Researcher: The target is the ATP-dependent RNA helicase RhlE from Pseudomonadota.

Target sequence: MYAALPRKRQTLLFSATFSDQIRVLAGLALNDPLTVEVSPRNATATSVKQWLVPVDKKRKEDLFCHLLRKQRWTQVLVFAKTRNGVDQLVERLLAEGVNADGIHGDRPQATRQRALDSFKAREIQVLVATDVAARGLDIDDLPLVVNLDLPIVAEDYVHRIGRTGRAGNKGEAISLVCADEVQLLASIEVLTRQTLPRHEEPDFIPDHRVPMTDASGQVIKKPKKPKKPKENSAKRGLGRWMDSSEAGNAEPTVKAVRKVPSFNGGPRKRKP

Starting nanobody, numbered sequentially along its chain: EVQLVESGGGLVQAGGSLRLSCVASGIKILYADMAWYRQPPGNERDWVATIYLSNTDYADSVKGRFTVSRDNAKNTLYLQMNSLEPEDTATYYCWDEDNDIWGQGTLVTVSS

Co-folded model of the target and the binder:
Amino acid sequence: MYAALPRKRQTLLFSATFSDQIRVLAGLALNDPLTVEVSPRNATATSVKQWLVPVDKKRKEDLFCHLLRKQRWTQVLVFAKTRNGVDQLVERLLAEGVNADGIHGDRPQATRQRALDSFKAREIQVLVATDVAARGLDIDDLPLVVNLDLPIVAEDYVHRIGRTGRAGNKGEAISLVCADEVQLLASIEVLTRQTLPRHEEPDFIPDHRVPMTDASGQVIKKPKKPKKPKENSAKRGLGRWMDSSEAGNAEPTVKAVRKVPSFNGGPRKRKP
Amino acid sequence: EVQLVESGGGLVQAGGSLRLSCVASGIKILYADMAWYRQPPGNERDWVATIYLSNTDYADSVKGRFTVSRDNAKNTLYLQMNSLEPEDTATYYCWDEDNDIWGQGTLVTVSS
Repeated sequence: MYAALPRKRQTLLFSATFSDQIRVLAGLALNDPLTVEVSPRNATATSVKQWLVPVDKKRKEDLFCHLLRKQRWTQVLVFAKTRNGVDQLVERLLAEGVNADGIHGDRPQATRQRALDSFKAREIQVLVATDVAARGLDIDDLPLVVNLDLPIVAEDYVHRIGRTGRAGNKGEAISLVCADEVQLLASIEVLTRQTLPRHEEPDFIPDHRVPMTDASGQVIKKPKKPKKPKENSAKRGLGRWMDSSEAGNAEPTVKAVRKVPSFNGGPRKRKP
Repeated sequence: EVQLVESGGGLVQAGGSLRLSCVASGIKILYADMAWYRQPPGNERDWVATIYLSNTDYADSVKGRFTVSRDNAKNTLYLQMNSLEPEDTATYYCWDEDNDIWGQGTLVTVSS
């Protein structure tokens, strides 16, 4: 019944509702020990509960909206990889009646400041941002950060989660991770010197399993299964298929590069 | 620079429906604080509807008959007008509150 209220008042109503959801989520997170309590370099000194939910790439927005409703999140900073990803999630949230806003480089400074001010005032429940747009913004002491996409640069993960749990407040960082992101995950776990706990969400168990990783940053690979082709343009890979560029794309060796041709048709190994 | 261009006006009989469009450039309609106003002949402009993020609001005279919406892919604001009455006859304008920019308007005439 938002039509009877001023726009700003509807925001307040949603905030009160989501406050209870955050409290329930914190109790159900079940991560008593903080995984980033003590780290060598680049670690935060703050207490931040960190965990991830494995999910198929194309279901990430569905999963976020599901968790938002189920866990009743009331103030959430969400990081997306691209400006289009920011806009898409914001559009989705607005269509579901959630007050959300987005910040990225295509927006004028004044409108980005309004989005930030509204978020701090809890008039906007979900703020979606790219790493670039979030740099230098005064956003701290948040109860929850969600990584819709893992950052390409592992150090950005530390900057992202440093926005929650500061000044002695408990914080939480949840990452939605798809199989294509396993190398990014490994880099983050090396940097933070810990393995992020994984919690599957019912109804969102991924078709493309996120490979396991270990504390040394190695990806524990299983034999590759054939993937259904999707716009898999020949071997361009965005890196998920190959960590280093294509130096290994040499010839006669092409068969060598597909060393695992044993099961046929090498999957991609490339920068994503 | 922000520009707004309305279209979709015309002559319609009472009880009919019409959809107005407002194509925006220089802003993203997804994030914009937008409104529809109308100016009946010989009168001042009256507020019709607003949309900002997830919030919409309507003047009492149009509530239940008019619906404001967006198509973000086309960067376009819409006003769906149903059950039109002769009193709805006006030039309709879209307005960008943040930049205080008005479109040129589109005339709607509702015949009895």

Modeller: All structures and binding effects here are computed predictions, not laboratory measurements.

Researcher: Could Leu53Gln in CDR2 cost the binder some of its grip?

Modeller: No, the predicted grip stays about as before. Leucine rests against the target's Leu94 and Asp101. Glutamine keeps Leu94, trades Asp101 for Asn99 and Ile124, and hydrogen-bonds to the Ala100 backbone. As the binder shifts, its Ser54 gains hydrogen bonds while its Tyr52 loses target Arg114, so gains and losses may cancel. The starting design remains our reference.

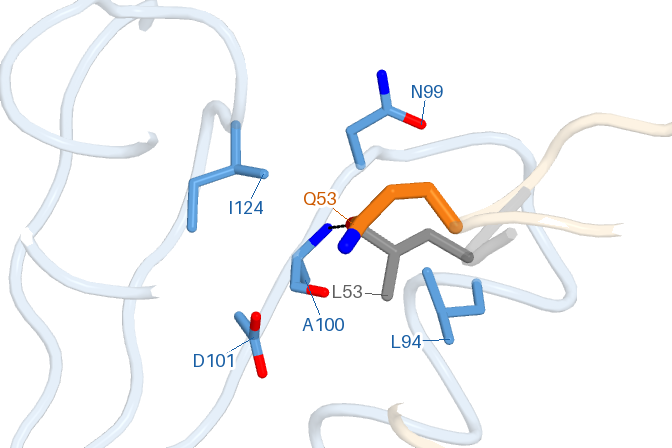
Leu53Gln, with the old side chain in gray, the new in orange, and target residues including Leu94, Ala100 and Asp101 in blue. Only one of the repeated predictions is pictured each time, with dashes for its possible hydrogen bonds; only those that persist from model to model count as bonds in the text.

Researcher: Does the Leu30Val mutant, in CDR1, bind less well than the reference?

Modeller: Yes, far less well in the prediction. Leucine lies against Asp87, Val90 and Glu91 on a target helix. Valine may be too short to fill that space, but the mutant cannot be placed reliably, so its contacts are unknown.

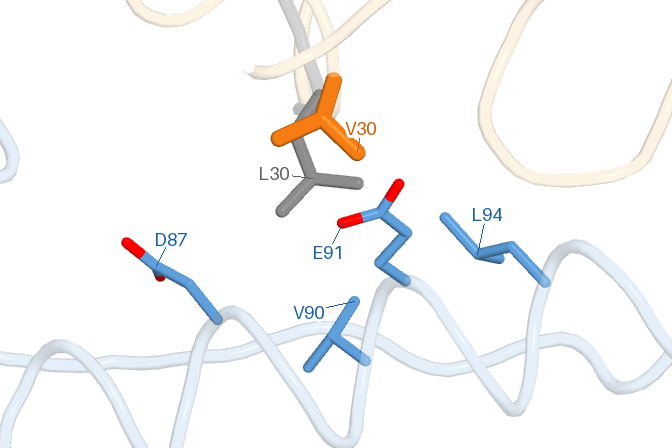
Leu30Val laid onto the reference pose, beside target Asp87, Val90, Glu91 and Leu94.

Researcher: Which way, if any, does Asp57Glu in CDR2 move binding?

Modeller: Predicted binding hardly moves. Aspartate has no lasting contact, and the longer glutamate, with the same charge, only grazes the target's Arg258 and Val260. The reference stands.

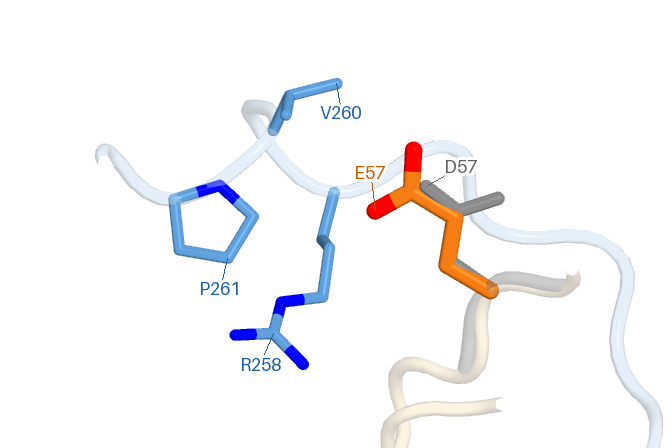
Asp57Glu with target Arg258, Val260 and Pro261.

Researcher: Would Asp33Ile in CDR1 count as an affinity-maturing change?

Modeller: Yes, modelled affinity rises. Aspartate makes no stable contact, whereas isoleucine settles against the target's Arg114 in an adjusted pose. Arginine has a hydrocarbon stem beneath its charged tip, which plausibly suits a nonpolar neighbour. This mutant becomes the reference.

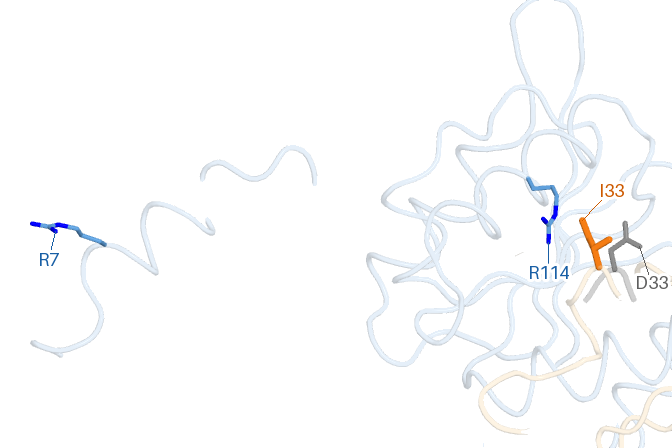
Asp33Ile with target Arg7 and Arg114.

Researcher: Could Asp57Tyr loosen the binder's hold?

Modeller: No, the computed hold is much the same. Where aspartate has no steady partner, tyrosine meets the target's Phe263, and the binder's Tyr31 backbone gains a hydrogen bond to target Arg114. These additions bring no clear benefit, so Asp57 stays.

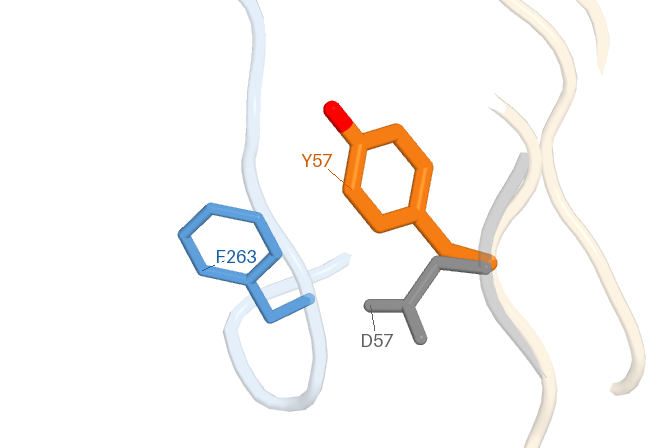
Asp57Tyr with target Phe263.

Researcher: Does Leu53Ile bind less well than the reference?

Modeller: Yes, it is predicted to bind less well. Both isomers touch the target's Leu94 and Asp101, and the shifted binder even gains contacts elsewhere, so the contacts do not explain the decline. Isoleucine branches closer to the backbone, which may fit less comfortably.

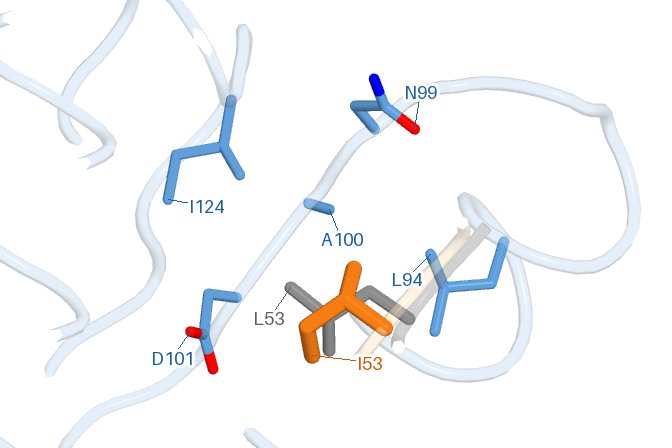
Leu53Ile among target Leu94, Asn99, Ala100, Asp101 and Ile124.

Researcher: With Ile33 now present, in which direction does Leu30Val take binding?

Modeller: Downward: predicted binding deteriorates. This time there is a pose to inspect. Of leucine's target partners, valine keeps Glu91 but loses Asp87 and Val90, supporting the idea that it lacks the reach.

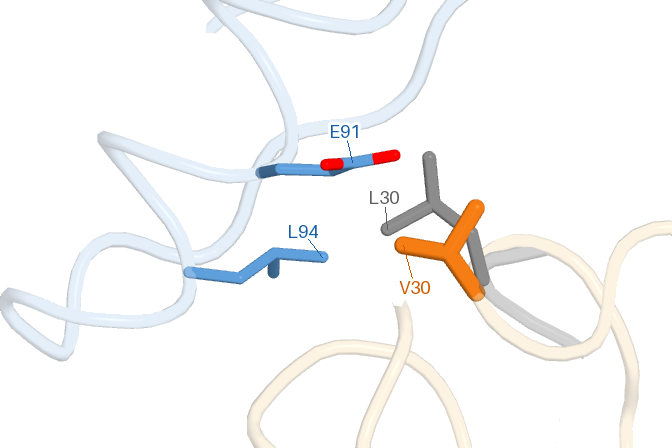
Leu30Val with target Glu91 and Leu94.

Researcher: Would Leu53Val mature affinity?

Modeller: No, it erodes the modelled affinity. Valine retains the target's Leu94 and Asp101 and adds Ala100, so lost partners are not the explanation. Valine and isoleucine both branch at the beta carbon, unlike leucine and the tolerated glutamine, which suggests that shape matters here.

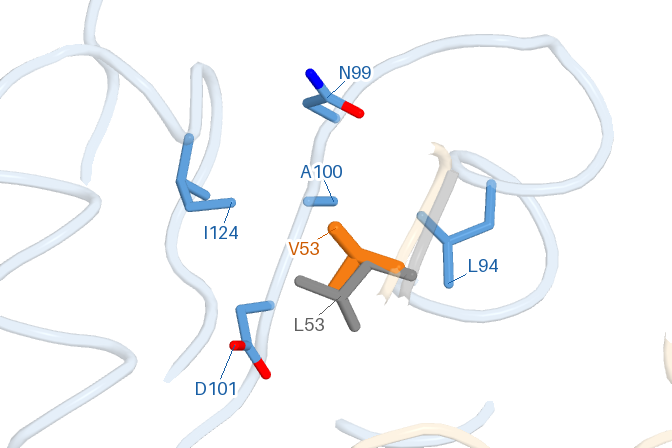
Leu53Val with target residues including Leu94, Ala100 and Asp101.

Researcher: Could Ser54Leu and Asp57Tyr together, both in CDR2, cost some grip?

Modeller: No, the predicted grip tightens. Serine hydrogen-bonds to target Asn99, while leucine instead spreads over the target's Leu94 and the loop of Gly97, Val98 and Asn99, probably burying nonpolar surface. Tyrosine, replacing an unengaged aspartate, meets target Phe18 and Ile22. The binder's Ile33 also reaches Phe18, and its Tyr31 backbone bonds to target Arg114. Asp57Tyr alone is neutral, which points toward Leu54, although the two could cooperate. Both enter the reference.

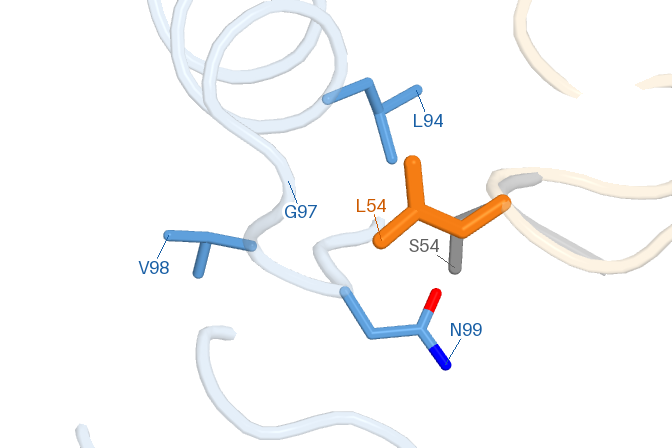
Ser54Leu with target Leu94, Gly97, Val98 and Asn99.

Researcher: Does a mutant combining Ile33Phe and Leu54His bind less well than that reference?

Modeller: Yes, its computed binding is far weaker. Phenylalanine keeps isoleucine's target partners, Phe18 and Arg114, and adds Gln21, Ile22 and Leu25. The more polar histidine keeps target Gly97 and Asn99 but loses the hydrophobic Leu94 and Val98. The binder's Tyr31 backbone also lets go of Arg114. Lost nonpolar packing at 54 or excess bulk at 33 could be responsible, but neither change is isolated.

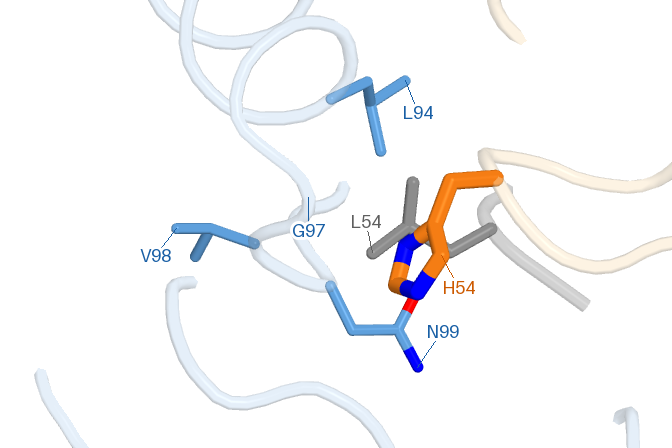
Leu54His with target Leu94, Gly97, Val98 and Asn99.

Researcher: For Leu30Phe, what is the direction of any change in binding?

Modeller: Downward, according to the prediction. Like leucine, phenylalanine contacts target Asp87, Val90 and Glu91. However, the binder's neighbouring Tyr31 loses its packing against target Asp101 and Gly102, and its backbone hydrogen bond switches from Arg114 to Arg107. The larger ring may be pushing CDR1 out of position.

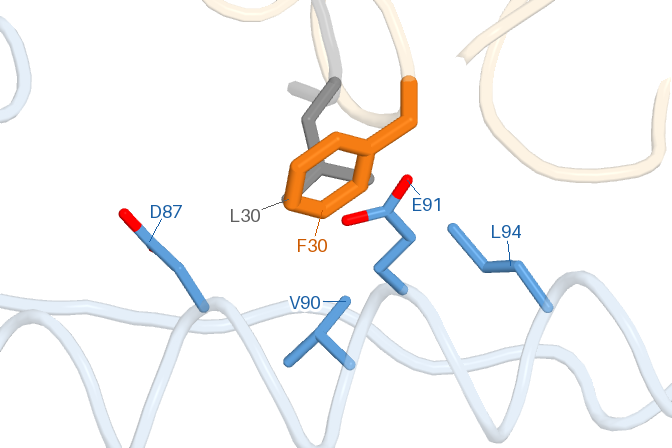
Leu30Phe with target Asp87, Val90, Glu91 and Leu94.

Researcher: Would Asn55Phe in CDR2 be considered affinity-maturing?

Modeller: Yes, it improves predicted affinity. Asparagine merely brushes the target's Ile22 and Asn99, whereas phenylalanine lies against Asn99, Glu123 and Ile124. The broad ring probably covers surface that the small amide leaves exposed. The binder's Leu54 backbone gains a hydrogen bond to target Asn99, though its Ile33 leaves target Phe18. Phe55 joins the reference.

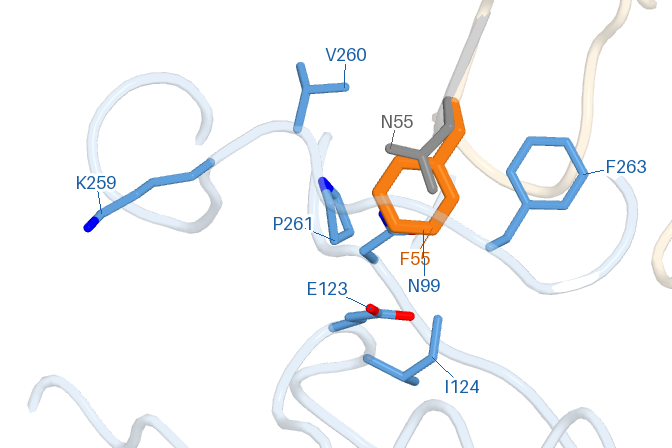
Asn55Phe with target residues including Asn99, Glu123 and Ile124.

Researcher: Could Asp98Pro in CDR3 weaken the grip?

Modeller: Yes, the modelled grip loosens. Aspartate touches the target's Thr111 and forms a salt bridge with Arg114, and uncharged proline keeps neither. The binder's Glu97 takes over the bridge, but its Tyr52 loses a hydrogen bond to that arginine, so the rearrangement apparently compensates only in part.

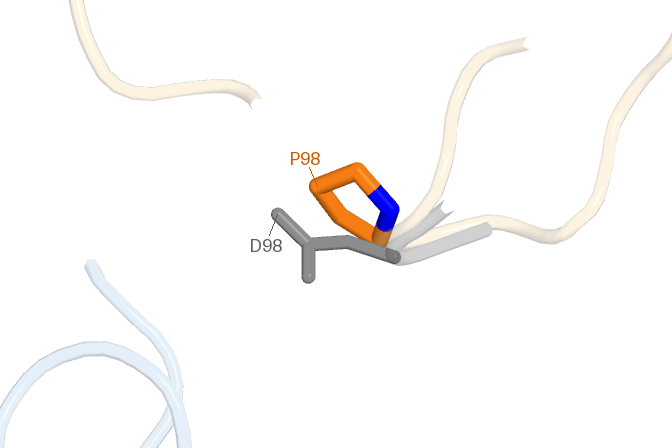
Asp98Pro, with the old binder laid onto the new pose.

Researcher: Does the mutant pairing Tyr31Ile in CDR1 with Leu54Ala bind less well than the reference?

Modeller: Yes, it is expected to bind far less well. Tyr31 nestles among target Asp87, Val90, Asp101, Gly102 and Arg107 and hydrogen-bonds to Asp87, while Leu54 covers target Leu94 and the adjoining loop. Isoleucine lacks the ring and hydroxyl, and alanine lacks leucine's reach. No dependable pose emerges, and either change or both could account for the drop.

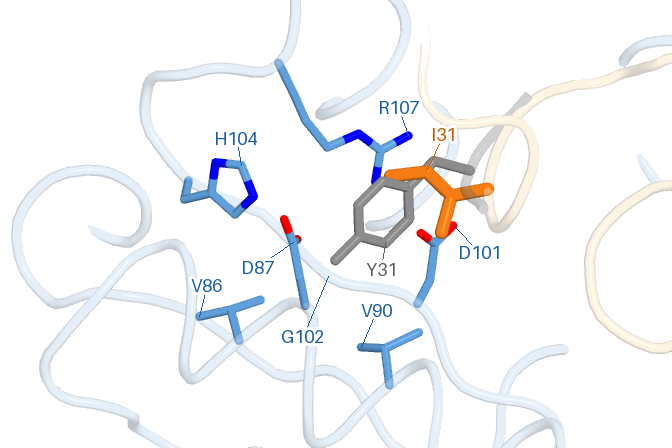
Tyr31Ile laid onto the reference pose, with target residues including Asp87, Val90, Asp101 and Arg107.

Researcher: Which design is best overall?

Modeller: The one carrying Asp33Ile, Ser54Leu, Asn55Phe and Asp57Tyr. Its interface is confidently modelled, and it is predicted to bind far better than the start.

Final sequence: EVQLVESGGGLVQAGGSLRLSCVASGIKILYAIMAWYRQPPGNERDWVATIYLLFTYYADSVKGRFTVSRDNAKNTLYLQMNSLEPEDTATYYCWDEDNDIWGQGTLVTVSS

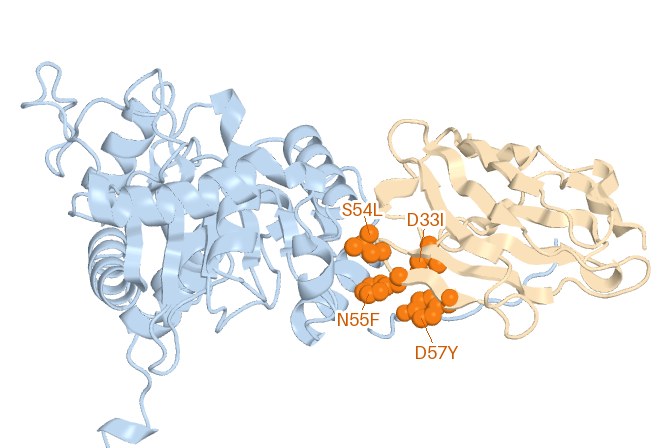
The final complex, with the target in pale blue, the binder in pale orange and the side chains that differ from the start as orange spheres.

Researcher: What does this target want from a binder?

Modeller: In CDR1, the predictions favor Leu30 and Tyr31 against the target helix bearing Asp87 and Val90, with the binder's Lys28 pairing with Asp87. Around target Arg114, they favor a mixture from the binder: nonpolar Ile33, hydrogen-bonding Tyr52 and acidic Asp98. The case for Lys28 and Tyr52 rests on contacts alone, and Tyr31 is only changed as part of a pair.

In CDR2, they favor a hydrophobic run of Leu53, Leu54 and Phe55 across the target's Leu94, Asn99 and Ile124. Binder position 57 appears permissive and has no steady contact in the final interface.

They disfavor the shorter valine or bulkier phenylalanine at binder position 30, beta branching at 53 and proline at 98. They also argue against pairing histidine at 54 with phenylalanine at 33, or shrinking positions 31 and 54 together.